# Mutating a minibinder against acyl carrier protein

The target is acyl carrier protein from Mycobacteriales.

Target sequence: MNDLQGAEDRVRGALNTALAGKVDLSGLGASDNLFDAGMTSHQTVQVMLALEDEFDVEFPDDRLNKATFSSIGSMVEALKDLA

Starting binder: MKKKKKKRRKRRKRYRGILLKSLDQFLAKLKKILKKFLNNKETEEEFEKRISKEIKKIKNEAAKLVDDEEDKKEVKRQISRMSRFYLILPAENQ

Folding the sequences together gives this model.
Amino acid sequence: MNDLQGAEDRVRGALNTALAGKVDLSGLGASDNLFDAGMTSHQTVQVMLALEDEFDVEFPDDRLNKATFSSIGSMVEALKDLA
Amino acid sequence: MKKKKKKRRKRRKRYRGILLKSLDQFLAKLKKILKKFLNNKETEEEFEKRISKEIKKIKNEAAKLVDDEEDKKEVKRQISRMSRFYLILPAENQ
């Protein structure tokens, strides 16, 4: 796993791909809530798959929850623990 | 000799199209089942049983799209993961 900044950049890239521009990430910081920004539950599952592919990991069941996917920061933290 | 670790397989990448299609199918079925539940046509127990039944059908249909028995097991496992994760997230417009 690269450092935290590199992981955030990879997460943002995966989000842009999985969300296909339907959620504007450019104004969002790492702690901003993605569901408040318009990410749907359907998109959240698509994001899960995209992150697992990008980082070559599988989220354990105790990390498949709303809190893990609520922000870029929470996703980075979960991925950091998996590497 | 030390036991060799099996190389990690990128199973989700090979079947990502199938998994995304299965997610769409699940959402379409969920919409119909949710409508019955909200119209008092089903109890919570009946709703959960119907959801489980539809997940099983989608798993079996997706598994027909792959030949390898281990890949069939993996596709079914991933559909279960995706479906259960979706169900714990807030309800939303589809």

All structures and outcomes here are computed predictions, and real binding may differ.

## Trial 1: p.Arg12Ser + p.Arg81Phe + p.Pro90Ala

Binder Arg12 (helix 1) and Arg81 (helix 3) form salt bridges to target Glu52, Arg81 also pairs with Glu58, and loop residue Pro90 meets target Ser41 and Lys66. The modelled interface deteriorates sharply. Ser12 loses contact, Ala90 only grazes the target, and Phe81 lies against target Asp61 and Leu64. Lost charge pairing is a plausible cause, though no mutation is isolated.

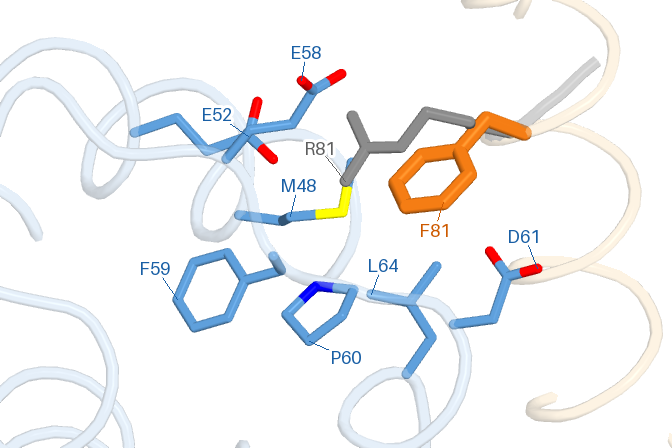
p.Arg81Phe near target Glu52, Glu58, Asp61 and Leu64, with the old side chain gray, the new one orange and target residues blue. These views use one predicted model apiece and draw its polar contacts as dashes; the text goes by what most predictions agree on, which may be fewer bonds.

## Trial 2: p.Phe85Pro

In helix 3, binder Phe85 nestles among target Thr44, Val45, Met48, Leu64, Asn65 and Phe69. The variant ranks far worse, and no reliable binding mode emerges. Proline probably both empties this largely hydrophobic pocket and distorts the helix.

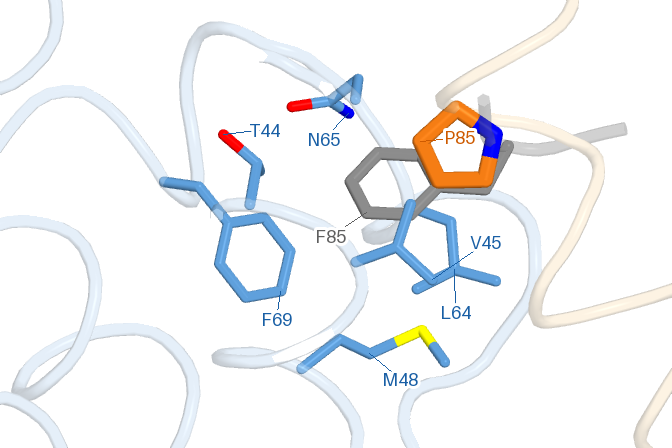
p.Phe85Pro superimposed on the earlier pose, near target Val45, Met48, Leu64 and Phe69.

## Trial 3: p.Gln78Met + p.Leu89Gly

Binder Gln78 (helix 3) hydrogen-bonds to target Glu58, while loop residue Leu89 rests against target Ser41, Thr44 and Lys66. The pair is computed to be strongly unfavorable. Met78 merely brushes the target and Gly89 makes no lasting contact. Either the missing hydrogen bond or a looser loop could be responsible.

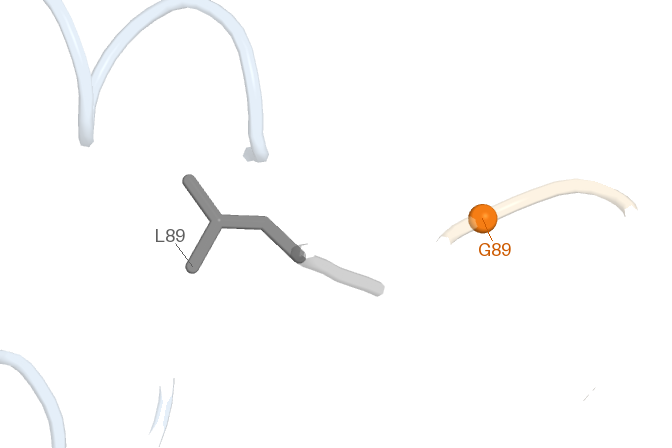
p.Leu89Gly, with the old binder superimposed on the new pose.

## Trial 4: p.Phe85Tyr

This adds a hydroxyl to the binder ring that sits between target Val45, Met48, Leu64 and Phe69. The modelled interaction gets much weaker. Tyr85 keeps most neighbors but loses target Met48, and binder residues 88 to 90 shed contacts. The pocket seems to accommodate a polar tip poorly.

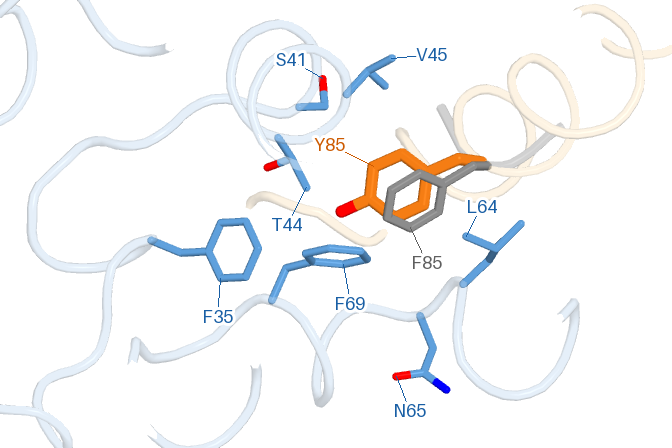
p.Phe85Tyr among target Phe35, Thr44, Val45, Leu64 and Phe69.

## Trial 5: p.Arg12His + p.Arg16Tyr + p.Arg81Ile

These binder arginines form salt bridges with the target's Glu52, Asp53 and Glu58. Replacing them ranks far worse and leaves the binder's placement uncertain. Stripping so much positive charge from opposite an acidic patch is the likely problem.

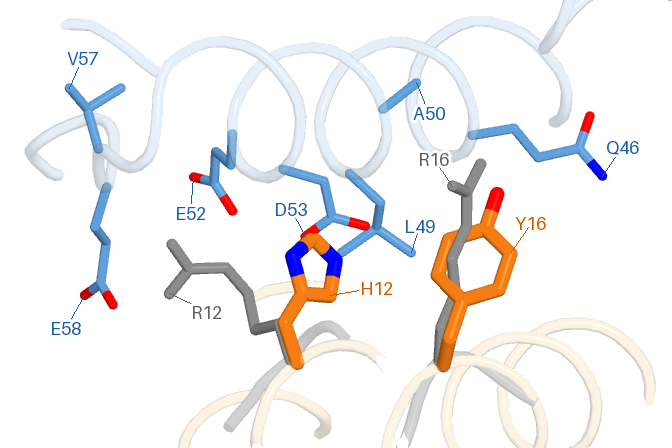
p.Arg12His and p.Arg16Tyr overlaid on the earlier pose, near target Glu52 and Asp53.

## Trial 6: p.Leu23Pro

Binder Leu23, in helix 1, leans on target His42 and Val45. The modelled interface deteriorates. Pro23 only skims target His42, and proline probably strains the helix as well. The starting binder remains the best design so far.

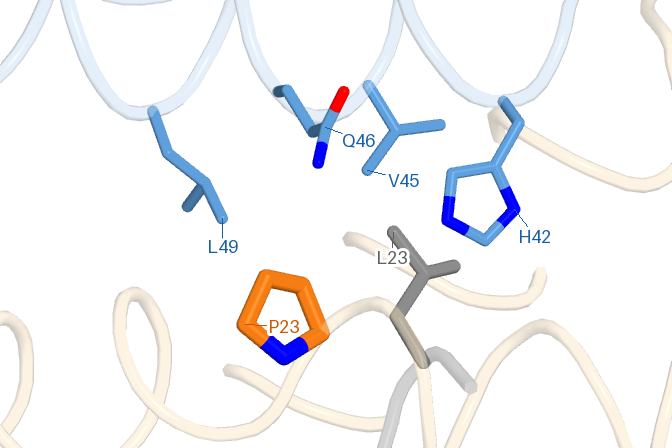
p.Leu23Pro beside target His42, Val45, Gln46 and Leu49.

## Trial 7: p.Arg16Met + p.Tyr86Met

Binder Arg16 (helix 1) pairs with target Asp53, and Tyr86 (helix 3) covers target Ser41, His42 and Val45. The modelled interaction gets stronger, and both mutations are carried forward. Met16 lies against target Leu49 and Asp53, and Met86 against His42 and Val45. Flexible nonpolar chains may fit these surfaces better, although the credit cannot be divided.

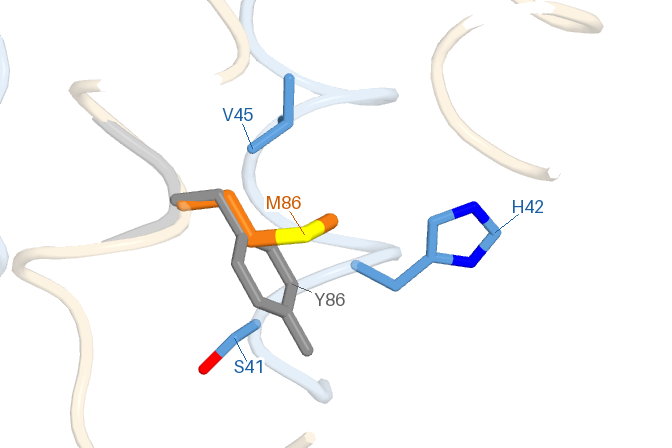
p.Tyr86Met next to target Ser41, His42 and Val45.

## Trial 8: p.Arg50Lys

Binder Arg50, in helix 2, has no persistent contact with the target. The ranking is essentially unchanged, so the mutation is dropped. Lys50 makes no contact either, as suits a conservative swap outside the interface.

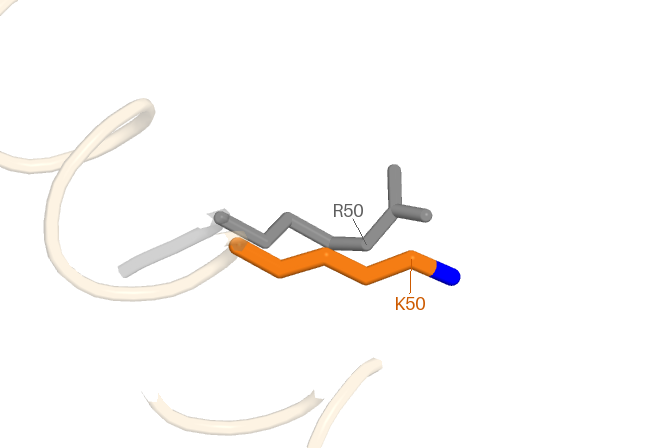
p.Arg50Lys, with no target residue close enough to show.

## Trial 9: p.Gln78Arg + p.Phe85Gln

Binder Gln78 hydrogen-bonds to target Glu58, and Phe85 fills the hydrophobic pocket. This combination is computed to be highly unfavorable, with no dependable pose. Given the other substitutions at 85, polar glutamine is the main suspect, but Arg78 may contribute.

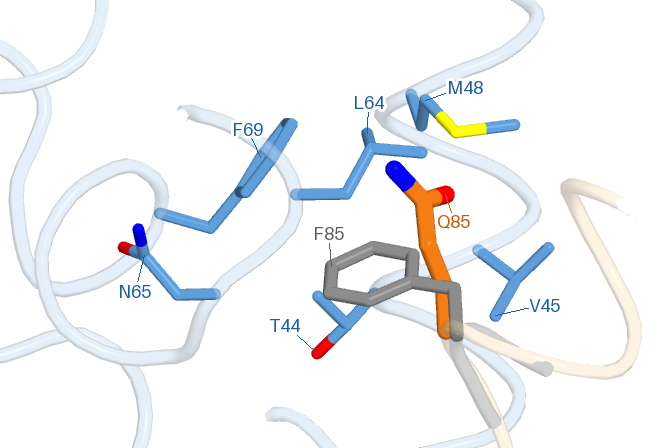
p.Phe85Gln placed on the earlier pose, near target Val45, Met48, Leu64 and Phe69.

## Trial 10: p.Leu27Ala

Binder Leu27, in helix 1, touches target His42. The modelled interface improves, making this the best design so far. Ala27 still reaches target His42, and binder Leu23 now meets target Gln46. A smaller side chain may let the helix settle more comfortably.

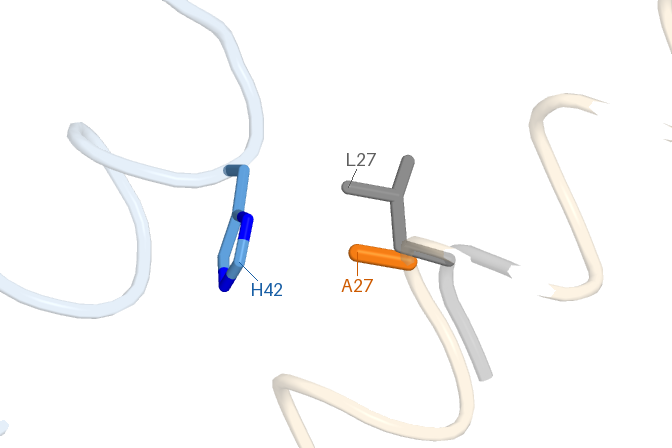
p.Leu27Ala against target His42.

## Trial 11: p.Ile88Lys

Binder Ile88, in helix 3, now only brushes target Leu64 and Asn65. The variant ranks about level and is not kept. Lys88 hydrogen-bonds to the backbone of target Leu64, perhaps gaining little because water competes for such bonds.

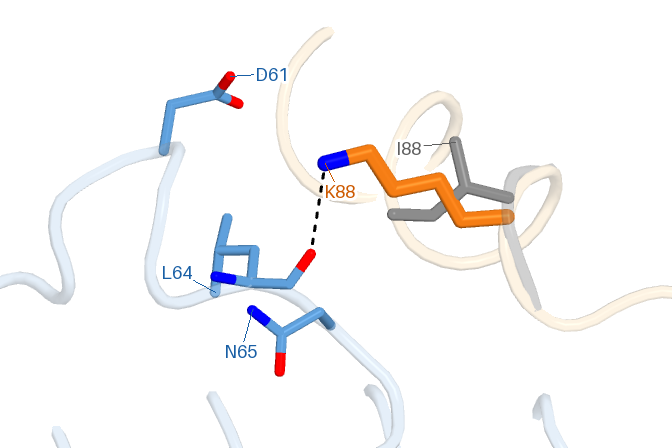
p.Ile88Lys near target Asp61, Leu64 and Asn65.

## Trial 12: p.Ala62Gly + p.Met82Ala

Binder Ala62 (helix 2) lies outside the interface, whereas Met82 (helix 3) contacts target Val45 and Leu49. The modelled interaction gets weaker. Ala82 just grazes target Val45 and Met48, and binder Leu23 loses target His42 and Gln46. Reduced packing could matter, but so could glycine destabilizing helix 2.

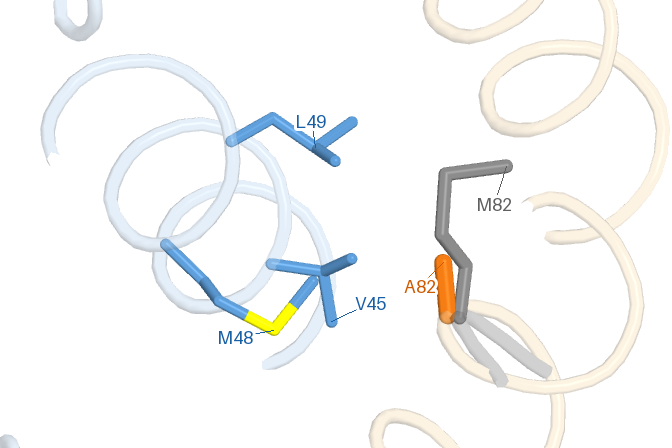
p.Met82Ala facing target Val45, Met48 and Leu49.

## Trial 13: p.Met86Phe

Binder Met86 sits against target Ser41, His42 and Val45. The change ranks much worse. Phe86 touches the same residues, but binder Gln78, Arg81 and Leu89 lose contacts. A rigid ring may displace helix 3, which would also fit the earlier gain when Tyr86 was replaced alongside Arg16.

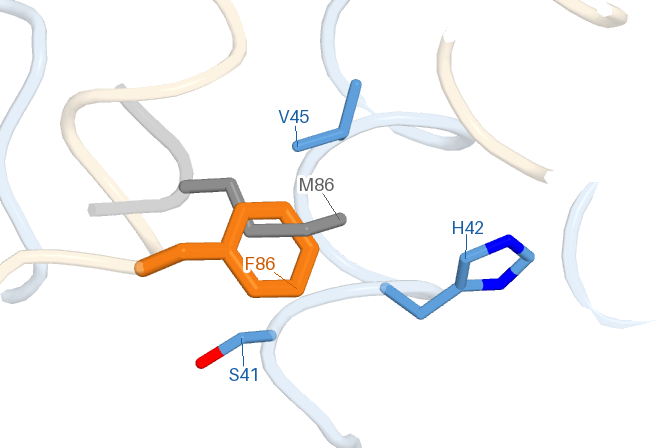
p.Met86Phe beside target Ser41, His42 and Val45.

## Trial 14: p.Lys5Arg + p.Leu19Val + p.Leu20Phe

Along binder helix 1, Lys5 grazes target Asp56, Leu19 rests on target Leu49, and Leu20 brushes that same leucine. The set is computed to be unfavorable. Arg5 gains a salt bridge to target Asp56, and Val19 and Phe20 both meet target Leu49, yet binder Met16, Arg81 and Met82 lose contacts. The reshaped helix surface may disturb neighboring packing.

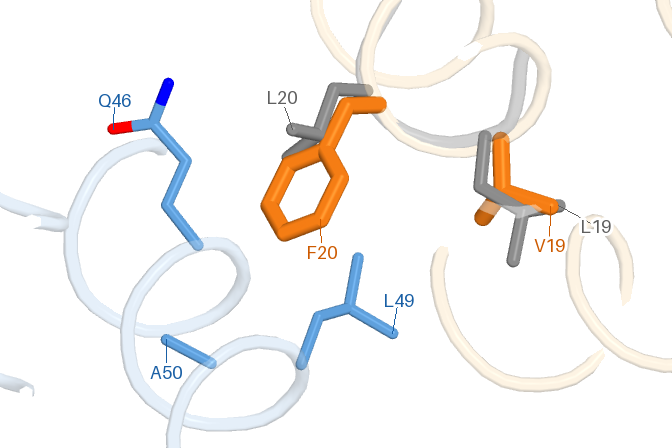
p.Leu19Val and p.Leu20Phe near target Gln46, Leu49 and Ala50.

## Trial 15: p.Arg81Asn + p.Phe85Arg + p.Leu89Pro

Binder Arg81 bridges target Glu52 and Glu58, Phe85 occupies the pocket, and Leu89 meets target Ser41, Thr44 and Lys66. The modelled interface deteriorates severely, and no convincing pose is found. Losing salt bridges while putting charge into a hydrophobic site probably explains much of this.

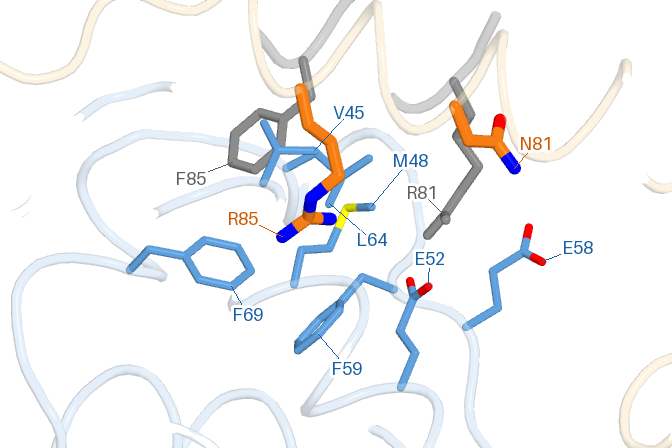
p.Arg81Asn and p.Phe85Arg superimposed on the earlier pose, near target Met48, Glu52, Glu58 and Phe69.

## Trial 16: p.Arg9Ile + p.Arg12Gln + p.Leu20Trp

In binder helix 1, Arg9 skims target Asp56, Arg12 pairs with target Glu52, and Leu20 lightly touches target Leu49. The ranking hardly moves, and none is kept. Ile9 and Gln12 make little or no contact, while Trp20 spreads over target Ala18, Gln46 and Leu49. Added packing may offset the lost salt bridge.

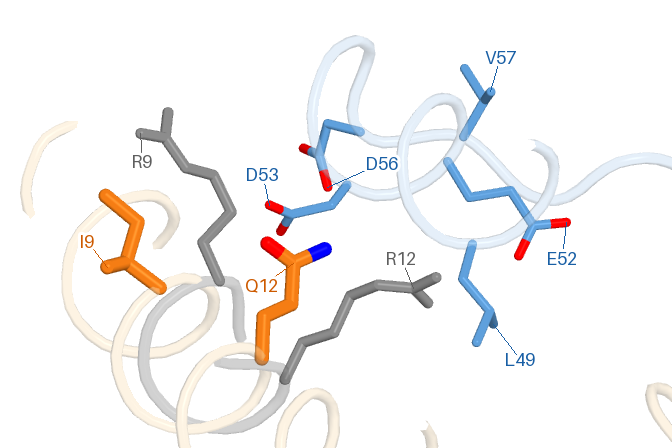
p.Arg9Ile and p.Arg12Gln near target Glu52, Asp53 and Asp56.

## Trial 17: p.Lys5Glu + p.Met82Ala + p.Ile88Lys

Binder Lys5 grazes target Asp56, Met82 contacts target Val45 and Leu49, and Ile88 brushes target Leu64 and Asn65. Together the mutations rank better, and all enter the best design so far.

Glu5 sits against target Asp56 despite their like charges, Ala82 makes only faint contact, and Lys88 bonds to the backbone of target Leu64. Binder Arg9 gains hydrogen bonds to the backbone of target Asp53 and Glu54, and Arg12 pairs with target Asp56. These rearranged arginines may help, but the contacts do not clearly explain the gain: Lys88 alone was neutral, and Ala82 fared worse with Gly62.

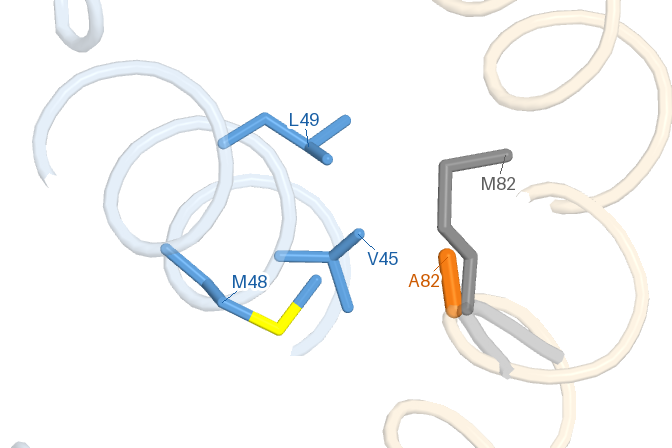
p.Met82Ala opposite target Val45, Met48 and Leu49.

## Trial 18: p.Arg77Tyr

Binder Arg77, in helix 3, forms a salt bridge with target Glu58. The modelled interaction gets weaker. Tyr77 lies against that glutamate and hydrogen-bonds to it, but a neutral side chain apparently cannot replace the charge pair.

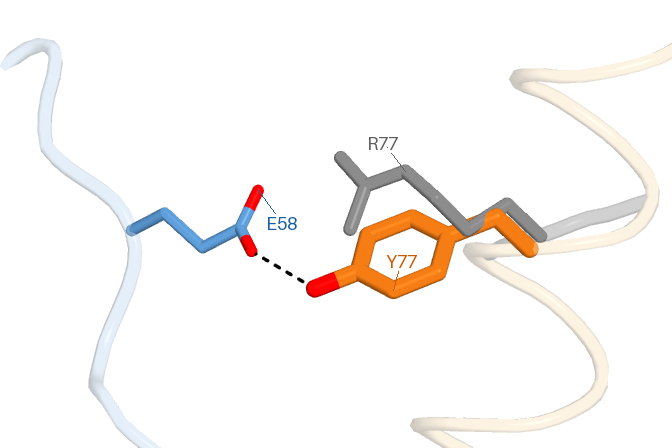
p.Arg77Tyr beside target Glu58.

## Trial 19: p.Arg77Glu

Here the binder arginine paired with target Glu58 has its charge reversed. The result is computed to be unfavorable. Glu77 holds no stable contact, again suggesting that positive charge belongs here. Neither mutation at 77 is kept.

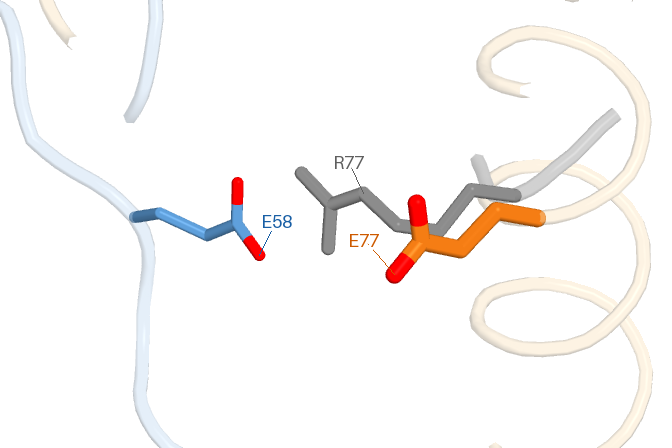
p.Arg77Glu near target Glu58.

## The final design

The overall best comes from trial 17 and carries p.Lys5Glu + p.Arg16Met + p.Leu27Ala + p.Met82Ala + p.Tyr86Met + p.Ile88Lys. It ranks far better than the start, with a confidently predicted interface.

Final binder: MKKKEKKRRKRRKRYMGILLKSLDQFAAKLKKILKKFLNNKETEEEFEKRISKEIKKIKNEAAKLVDDEEDKKEVKRQISRASRFMLKLPAENQ

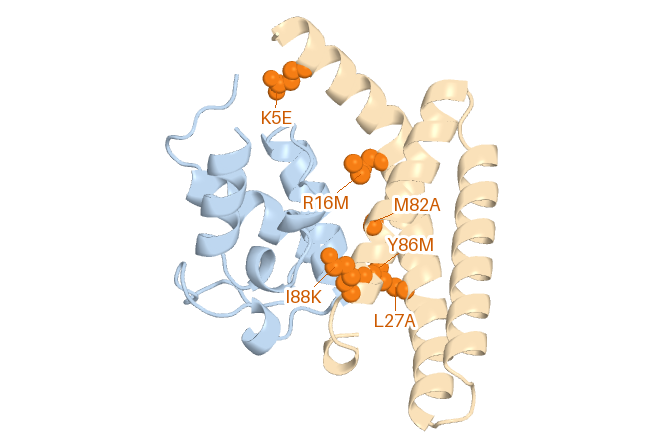
The whole final complex, with the target pale blue, the binder pale orange and mutated side chains as orange spheres.

## What this target wants

The predictions favor phenylalanine at binder position 85, in the pocket around target Met48, Leu64 and Phe69; even tyrosine does badly there. Opposite target His42, they favor modest nonpolar side chains: flexible methionine over phenylalanine at binder 86, and alanine over leucine at 27.

The target's acidic patch, spanning Glu52 to Glu58, appears to want arginines. Single mutations support this at binder 77, while the evidence for 81 comes from combinations. Not every salt bridge is needed, since binder 16 accepts methionine beside target Leu49, and 12 tolerates glutamine in one combination. Binder Leu19, Gln78 and Leu89 also seem worth retaining, though none was tested alone.

The models disfavor proline in the contacting helices, polar groups in the pocket and wholesale loss of positive charge. An extra hydrogen bond or salt bridge does not by itself ensure a stronger predicted interaction.